An antibody approaching this site has a mixed surface to satisfy. Acidic and basic side chains lie close together, interspersed with nonpolar groups and backbone, so a charge that suits one neighbor may repel the next. The target is an Activator of Hsp90 ATPase 1 family protein from Pseudomonadota, possibly just one domain of it, and the binder is an antibody Fv.

Target sequence: MTALYDGLQFKTPLEAQWAAFFDLAGWEWRVNPSPVGDWSPDLRVSFPCGHTECSGSHTLLVSVLPISNVEDFGTHPALSYSYSVPGTKADAGAVFGSSPTVTRWEMAHGAGGGLDDVTYWVENASALWTKAATLVS

Starting design: VH: EVQLVESGGGLVQPGGSLRLSCAASGYTFIIGMIHWVRQAPGKGLEWIGGIRVYTGNTIFSPKFKGRFTISADTSKNTAYLQMNSLRAEDTAVYYCARNYGRSRLAYWGQGTLVTVSS VL: DIQMTQSPSSLSASVGDRVTITCRASSSDDDDYFHWYQQKPGKAPKLLIYSASNLASGVPSRFSGSRSGTDFTLTISSLQPEDFATYYCQQDEFFPSPATFGQGTKVEIK

The predicted pose of the binder on its target:
């Protein structure tokens, strides 16, 4: 089932809700980025980073999946792209599930890096997620 | 229908300040961004910057950072361009525009003229 | 920081002519976020083509856009009197990068 948000027809209501969430969180997003090998991401997103070691932002290539537990992402192709995505400017591939707590990627930021999720980067993510649902038709 | 209406333009002396308004209607104002673009007489289009309305976060062309600021008032569905230390070369028609779909500048206002002269 | 080089700067053509305007980007990006705008004298710009080749709502089918590598083309298949205007290309690279416009092409009807 498709959904409409901000003049775009998304493949699923979940993808549209993520786009609305990004708008509320101040993340930049675009649909249907170019494939990476056999993997076709659903979204490209960027968010600010204030660390002196970063270039002001991070970019992810994202697959949106109707999954409600982080452990169920398995070996999704997006997760084979940690710390870089060859041939792109993205910092990582990421999987975004049914809520901000069901997200995963691995990238460098600041003087270090490691596993990340949306809740480390977005204050009040749960409240924004609920609000995002109201903006999708 | 989406409408953007600029106001606040006029004649101002060099070194002066002016605040432009962009009143928005016909859509949910907190969705997306408002951008400002200017056009000097007989010249091309020049992007100034934008504001993500919900968060208040701004981005600027490096040329304008420091002299111009952008803000928004969600209670009035209005974005603002504050211009300080104005110079003759700032004489232009100033437009606001809204992103929609795949375009940063999908809907435009009619523009408001700012003339900076002594 | 993508620079858009638009050509020609002006042209004159007759009603019914096929008109072609080009923009060259200084580098390629991952997406087709390149747009064309039409501006008539005394009016605001109007989005004409988005994402290189998609017509904006209400735009006549005589307008088309295409991409080959870093070259972007706007074509008017049969020029009409109301097409007298200046045309701008614009790259809209992924945020937070600045948007940049081509220099414009003024189309004059003979």
């Amino acid at each position: 089932m498709t959904a409409l948000y901000d003049g775009l027809q998304f493949k699923t209501p979940l993808e549209a809700q993520w786009a609305a969430f990004f708008d509320l969180a101040g993340w930049e997003w675009r649909v249907n980025p170019s494939p990476v090998g056999d993997w076709s991401p659903d979204l490209r997103v960027s968010f600010p980073c204030g660390h002196t070691e970063c270039s002001g932002s991070h970019t992810l290539l994202v697959s949106v999946l109707p999954i409600s537990n982080v452990e169920d992402f398995g070996t999704h192709p997006a997760l084979s792209y940690s710390y870089s995505v060859p041939g792109t400017k993205a910092d990582a591939g990421a999987v975004f599930g049914s809520s901000p707590t069901v997200t995963r990627w691995e990238m460098a930021h600041g003087a270090g890096g490691g596993l990340d999720d949306v809740t480390y980067w977005v204050e009040n993510a749960s409240a924004l997620w609920t609000k995002a649902a109201t903006l999708v038709s | 229908e989406v409408q953007l209406v600029e106001s606040g333009g006029g004649l101002v002396q060099p070194g002066g300040s002016l605040r432009l308004s962009c009143a928005a209607s016909g859509y949910t104002f907190i969705i997306g961004m408002i951008h400002w673009v200017r056009q000097a007489p007989g010249k091309g289009l020049e992007w100034i910057g934008g504001i993500r309305v919900y968060t208040g976060n701004t981005i600027f062309s490096p040329k304008f950072k420091g002299r111009f600021t952008i803000s928004a008032d969600t209670s009035k569905n209005t974005a603002y361009l504050q211009m300080n230390s104005l110079r003759a070369e700032d004489t232009a028609v100033y437009y606001c525009a809204r992103n929609y779909g795949r375009s940063r500048l999908a809907y435009w206002g009619q523009g408001t003229l700012v003339t900076v002269s002594s | 920081d993508i620079q858009m080089t638009q050509s020609p700067s002006s042209l004159s053509a007759s009603v019914g002519d096929r008109v072609t305007i080009t923009c060259r980007a200084s580098s390629s990006d991952d997406d087709d976020y390149f747009h064309w705008y039409q501006q008539k004298p005394g009016k605001a710009p109007k989005l004409l083509i988005y994402s290189a080749s998609n017509l904006a709502s209400g735009v006549p089918s005589r307008f088309s856009g295409s991409r080959s590598g870093t070259d972007f083309t706007l074509t008017i298949s049969s020029l009409q009197p109301e097409d007298f205007a200046t045309y701008y290309c614009q790259q809209d690279e992924f945020f937070p990068s600045p948007a940049t416009f081509g220099q414009g092409t003024k189309v004059e009807i003979k």

All structures and outcomes here are computed, and none is measured. Numbering runs sequentially along each chain. Antibody residues are marked heavy or light, and the others belong to the target.

## Candidate 1: two heavy loops

Heavy p.Ile31Leu with heavy p.Asn99Asp is predicted to impair binding severely. Originally, heavy Ile31 in CDR-H1 rests against Tyr5 and Asp6, and heavy Asn99 in CDR-H3 hydrogen-bonds to Asp6. The model cannot place the new design reliably. Setting one carboxylate beside another is a plausible cause, though the leucine may contribute.

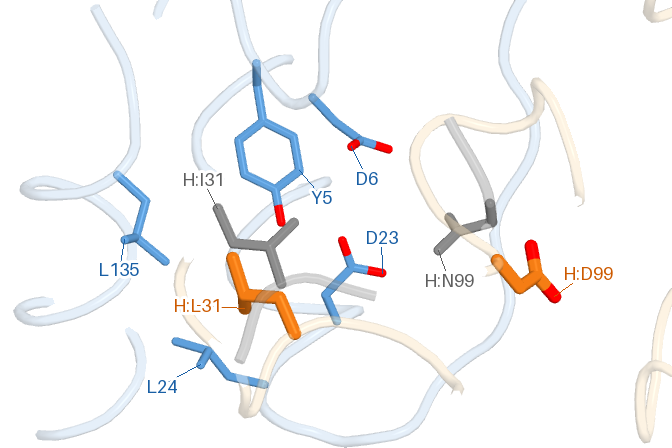
Heavy p.Ile31Leu and p.Asn99Asp near target Tyr5, Asp6 and Leu135, with old side chains gray, new ones orange and target residues blue. Here and below, any dashes link polar atoms that lie close in one sampled model; the discussion ignores those that don't recur across predictions.

## Candidate 2: light CDR-L3

With light p.Asp92Ser and light p.Ser97Leu, computed binding goes down sharply. Light Asp92 holds Arg30 through a salt bridge and a backbone hydrogen bond, while light Ser97 has no lasting contact. No dependable pose emerges, perhaps because serine cannot supply the charge that pairs with Arg30.

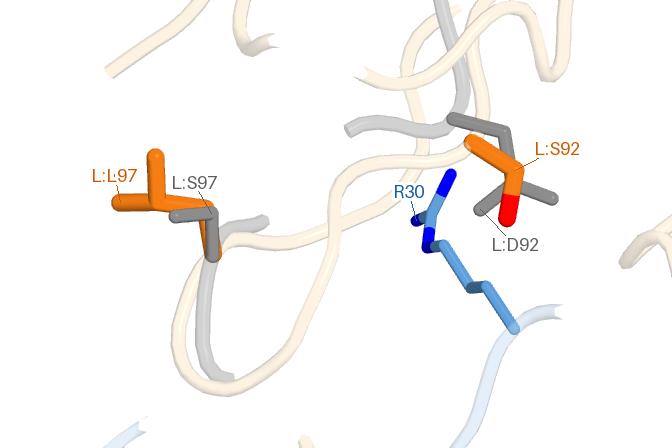
Light p.Asp92Ser and p.Ser97Leu with target Arg30.

## Candidate 3: moving charges

Heavy p.Asn99Glu, heavy p.Arg102Ser and light p.Glu93Gly together lower computed binding. Heavy Glu99 trades the hydrogen bond to Asp6 for a salt bridge with Arg30, but also sits near acidic Glu28, which may offset the gain. Heavy position 102 remains peripheral, and light Gly93 keeps the backbone bond to Arg30. Elsewhere, light Asp30 loses its salt bridge with Arg44.

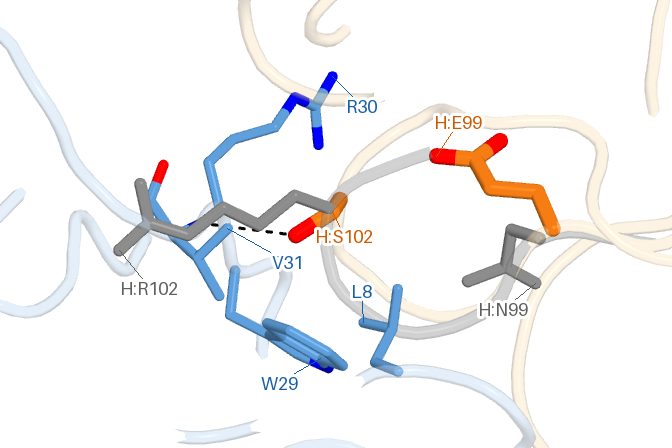
Heavy p.Arg102Ser and p.Asn99Glu near target Leu8, Trp29, Arg30 and Val31, with the old binder overlaid on the new pose.

## Candidate 4: three loops

Combining heavy p.Ile31Gly, heavy p.Asn99Tyr and light p.Asp31Ile is predicted to impair binding greatly. These substitutions replace a nonpolar contact with Tyr5, a hydrogen-bond partner for Asp6 and a salt-bridge partner for Arg44. The resulting pose is too uncertain to read, and their effects cannot be separated.

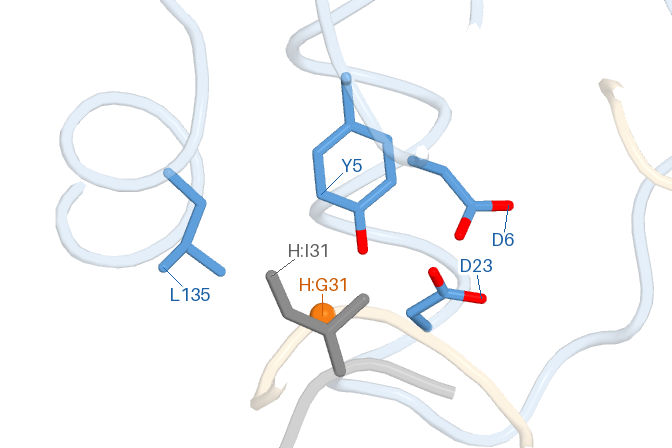
Heavy p.Ile31Gly near target Tyr5, Asp6, Asp23 and Leu135.

## Candidate 5: a hydroxyl in CDR-L3

Light p.Phe95Tyr is predicted to improve binding. The phenylalanine lies against Glu28, and tyrosine keeps that contact while reaching Ser46 and Ser57. A ring with a polar tip seems well suited to these small polar strand residues. This becomes the best design so far.

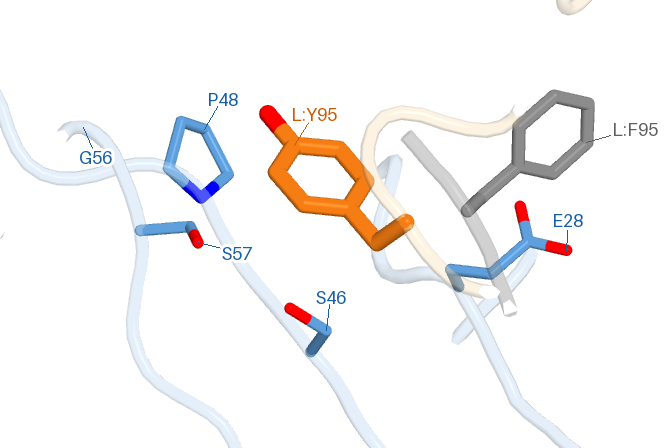
Light p.Phe95Tyr with target Glu28, Ser46 and Ser57.

## Candidate 6: basic side chains

Computed binding goes down with light p.Asp30Lys, light p.Phe94His and light p.Ser97Arg. Light Phe94 spans Glu28, Trp29, Arg30, Arg44, Val45 and Ser46, whereas histidine reaches only the arginines. Light Lys30 touches Ser34 without the aspartate's hydrogen bonds, and light Arg97 brings positive charge near Lys89. Both reduced packing and repulsion could matter.

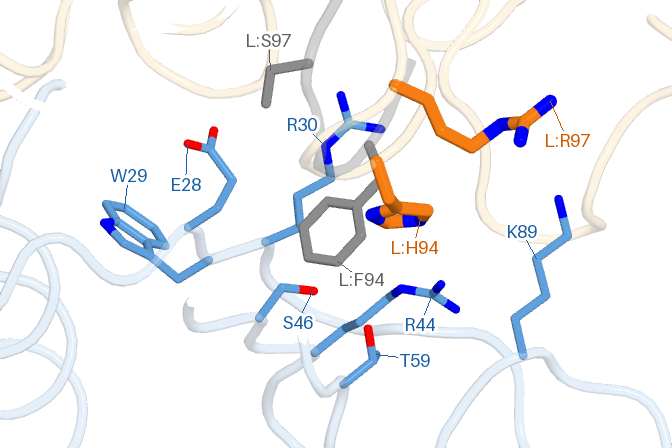
Light p.Phe94His and p.Ser97Arg near target Glu28, Arg30, Arg44 and Lys89.

## Candidate 7: heavy CDR-H1

Heavy p.Ile31Val plus heavy p.Met33Tyr raises computed binding. Valine preserves the isoleucine's contacts with Tyr5, Asp6 and Leu135. The methionine has no persistent partner, but tyrosine lies against Glu28 and hydrogen-bonds to it. Heavy Arg52 also gains a bond to the Trp27 backbone. The tyrosine is an appealing explanation, though it is not tested alone. Both substitutions carry forward.

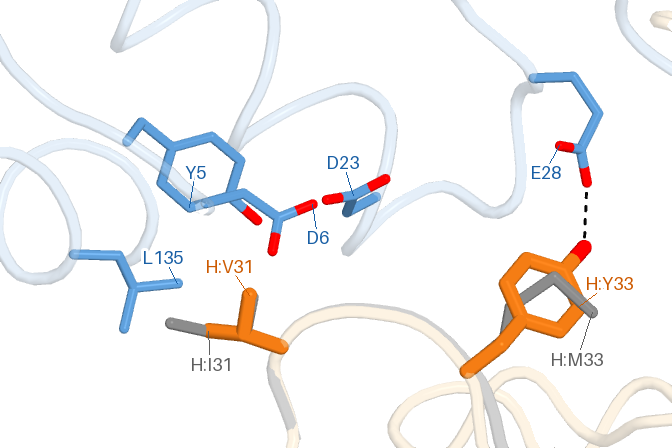
Heavy p.Ile31Val and p.Met33Tyr near target Tyr5, Asp6, Glu28 and Leu135.

## Candidate 8: glycine and proline

The trio of heavy p.Arg102Gly, light p.Ser97Pro and light p.Pro98Ser is predicted to improve binding. Heavy Arg102 only grazes Leu8, Val31 and Asn32, so glycine sacrifices little. Light Pro97 settles against Glu28, which serine merely brushes, while light position 98 stays out of contact. Light Asp29 now leans on Lys89. Altered loop shapes may help, and all three substitutions join the best design so far.

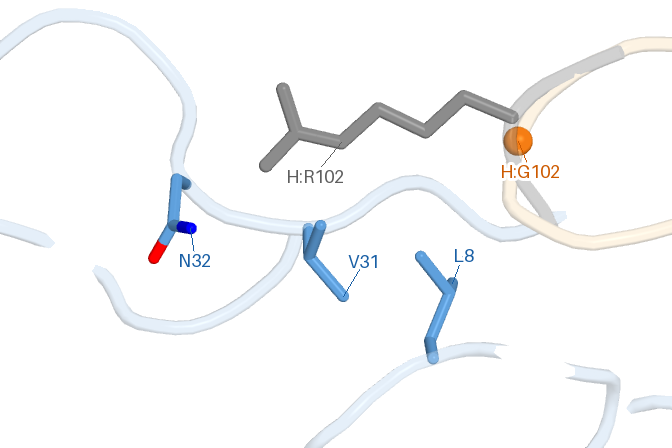
Heavy p.Arg102Gly with target Leu8, Val31 and Asn32.

## Candidate 9: CDR-H2 and CDR-H3

With heavy p.Tyr54Phe, heavy p.Arg98Asn and heavy p.Tyr100Gln, computed binding falls. Heavy Phe54 retains the tyrosine's contacts with helical Leu24, Leu128 and Lys131. However, heavy Asn98 forfeits the salt bridge to Asp6, and heavy Gln100 touches only Gly7 where the ring also covers Asp6. A looser hold on Asp6 is the likeliest reading.

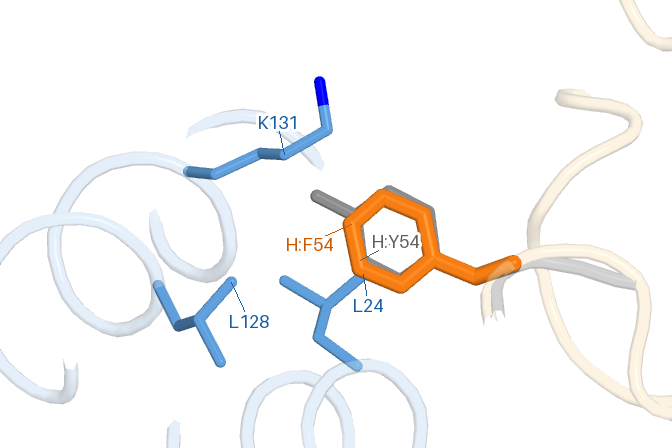
Heavy p.Tyr54Phe with target Leu24, Leu128 and Lys131.

## Candidate 10: relocating an aspartate

Light p.Asp32Asn with light p.Phe94Asp sends computed binding far down. Light position 32 loses only a glancing contact with Arg30. Light Asp94 forms salt bridges with Arg44 and Lys89 and a hydrogen bond to Ser46, but the ring's broad packing disappears, as do two backbone bonds to Arg30. Charge pairing apparently cannot make up for those losses.

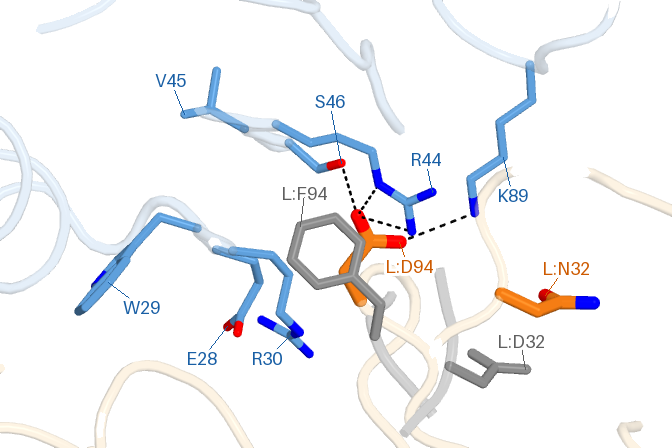
Light p.Phe94Asp and p.Asp32Asn near target Arg30, Arg44, Ser46 and Lys89.

## Candidate 11: CDR-H2 and CDR-L3

Heavy p.Arg52His, light p.Asp92Gly and light p.Phe94Lys are predicted to impair binding heavily. Heavy Arg52 normally forms salt bridges with Asp23 and Glu28, a job for which the shorter, mostly neutral histidine is poorly equipped. Arg30 also loses an acidic partner, and lysine replaces a ring lying against two arginines. Any of these could explain why the model finds no trustworthy pose.

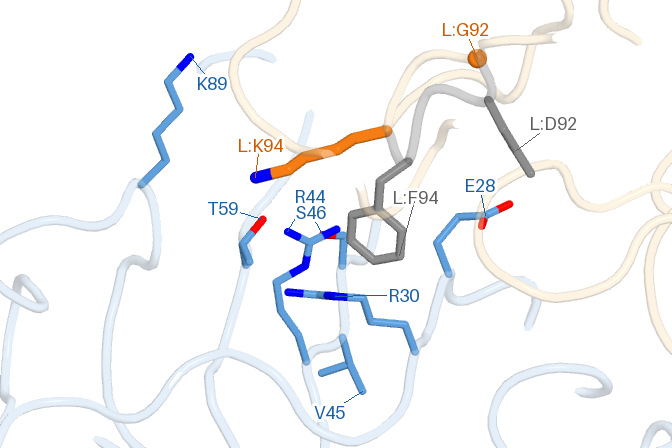
Light p.Phe94Lys and p.Asp92Gly near target Glu28, Arg30, Arg44 and Lys89.

## Candidate 12: loop backbones

Computed binding drops steeply with heavy p.Gly32Ala, heavy p.Asn99Pro and light p.Pro97Asn. Heavy position 32 loses a faint contact with Asp23, and light Asn97 swaps packing against Glu28 for a hydrogen bond. Heavy Pro99 cannot donate the bond to Asp6, and heavy Val31 also loses touch with that residue. Changed backbone preferences may add to the cost.

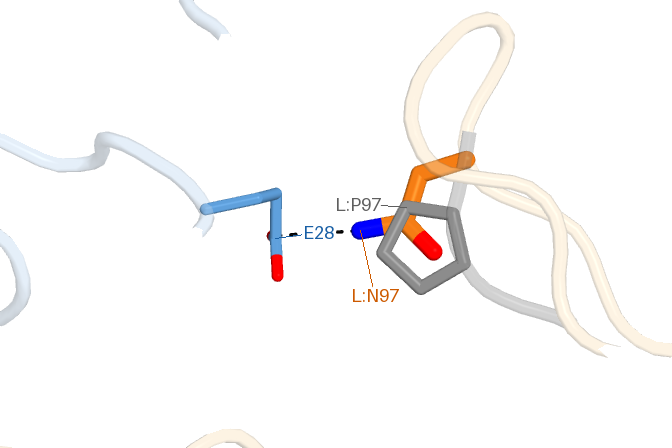
Light p.Pro97Asn with target Glu28.

## Candidate 13: heavy position 104

On its own, heavy p.Arg104Tyr is predicted to impair binding. The arginine sits near Arg30, an apparent repulsion, while tyrosine makes no sustained contact with the target. The contacts do not explain this result.

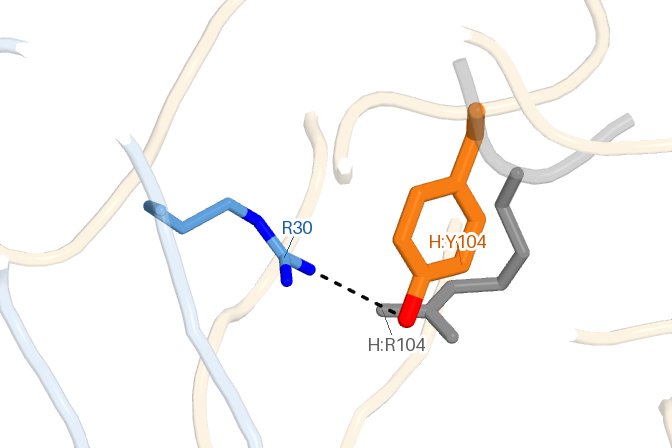
Heavy p.Arg104Tyr with target Arg30.

## Candidate 14: relocating a ring

Light p.Phe94Ser and light p.Pro97Tyr cause a large fall in computed binding. Serine only skims Arg30 and Arg44, and tyrosine gives up the proline's contact with Glu28 to brush Arg30. The pose shifts, and heavy Tyr54 loses Leu128 and Lys131. The new ring does not appear to stand in for the old one.

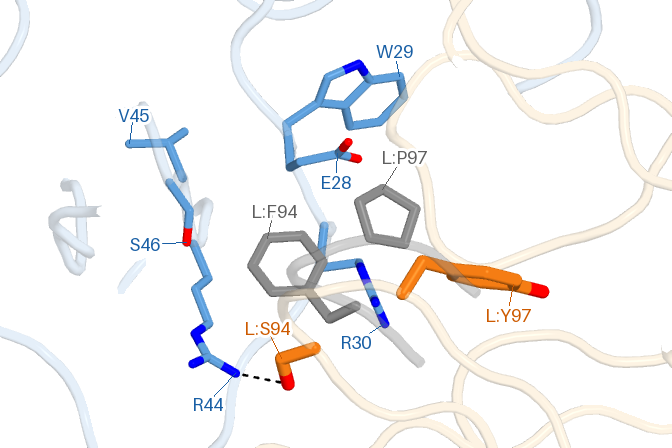
Light p.Phe94Ser and p.Pro97Tyr near target Glu28, Arg30 and Arg44.

## Candidate 15: methionine in CDR-L3

Light p.Phe94Met alone is predicted to impair binding severely. Methionine touches the same target residues as phenylalanine, yet light Asp31 and light Asp92 lose their backbone bonds to Arg30. A flat, rigid ring may fit against the arginines and position the neighboring loops in a way that a flexible chain cannot.

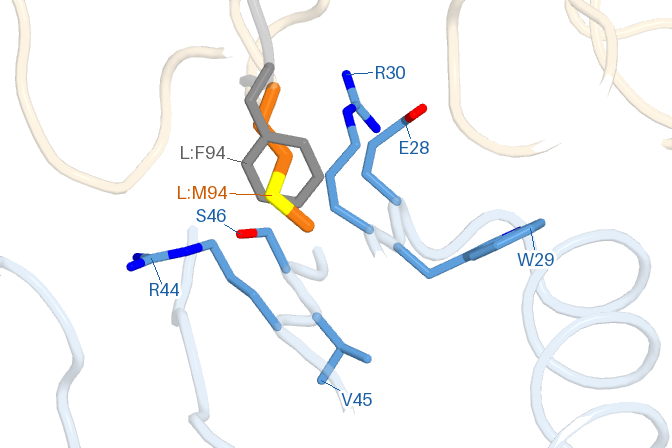
Light p.Phe94Met with target Glu28, Trp29, Arg30, Arg44, Val45 and Ser46.

## Candidate 16: smaller side chains

With light p.Asp31Gly and light p.Phe94Thr, computed binding goes down. Glycine loses the aspartate's links to Arg30 and Arg44, although light Asp30 takes over the Arg44 salt bridge. Threonine touches Arg30 and hydrogen-bonds to Arg44 but covers much less than the ring, so the compensation seems incomplete.

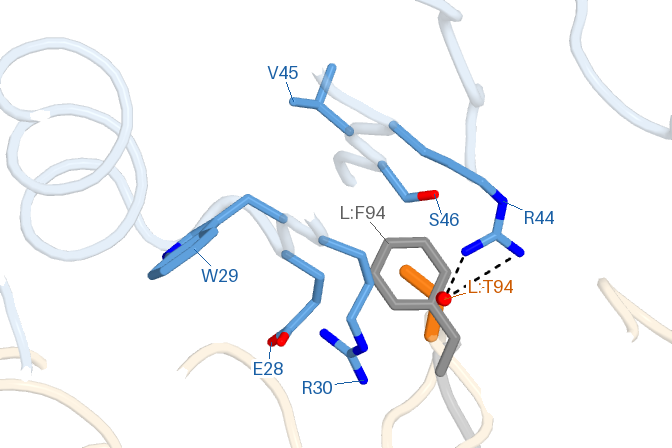
Light p.Phe94Thr near target Trp29, Arg30, Arg44 and Ser46.

## What this target wants

The best design overall is candidate 8, with computed binding far above the start. It carries heavy p.Ile31Val, p.Met33Tyr and p.Arg102Gly, and light p.Phe95Tyr, p.Ser97Pro and p.Pro98Ser.

Final design: VH: EVQLVESGGGLVQPGGSLRLSCAASGYTFIVGYIHWVRQAPGKGLEWIGGIRVYTGNTIFSPKFKGRFTISADTSKNTAYLQMNSLRAEDTAVYYCARNYGGSRLAYWGQGTLVTVSS VL: DIQMTQSPSSLSASVGDRVTITCRASSSDDDDYFHWYQQKPGKAPKLLIYSASNLASGVPSRFSGSRSGTDFTLTISSLQPEDFATYYCQQDEFYPPSATFGQGTKVEIK

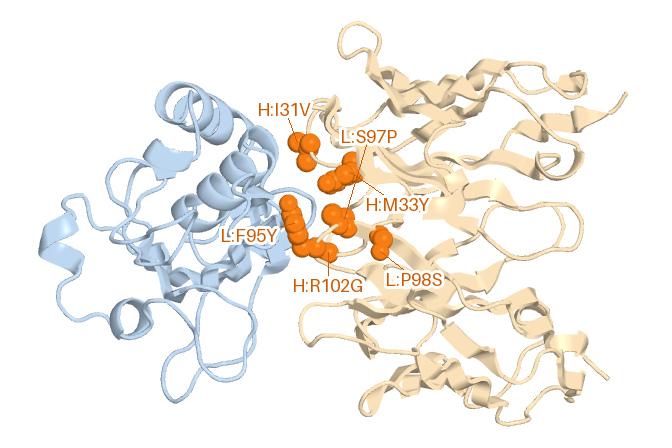
The final complex, with the target pale blue, the binder pale orange and side chains that differ from the start as orange spheres.

The predictions favor phenylalanine at light 94, across the strands bearing Arg30 and Arg44, and tyrosine at light 95, reaching Ser46 and Ser57. Single substitutions support both. The favored design also surrounds Glu28 with heavy Tyr33, heavy Arg52 and light Pro97, and sets an aromatic ring at heavy 54 against Leu24, Leu128 and Lys131.

Grouped substitutions suggest keeping acids at light 31 and 92 for Arg44 and Arg30. They also point to holding Asp6 with a positive charge at heavy 98, a neutral hydrogen-bond donor at heavy 99 and a ring at heavy 100, with a branched nonpolar residue at heavy 31 against Tyr5.

The predictions argue against trading the light Phe94 ring for a small, charged or flexible side chain, and against stripping Asp6 of its partners. They also favor keeping heavy Arg104 over tyrosine, despite the positive charge beside it.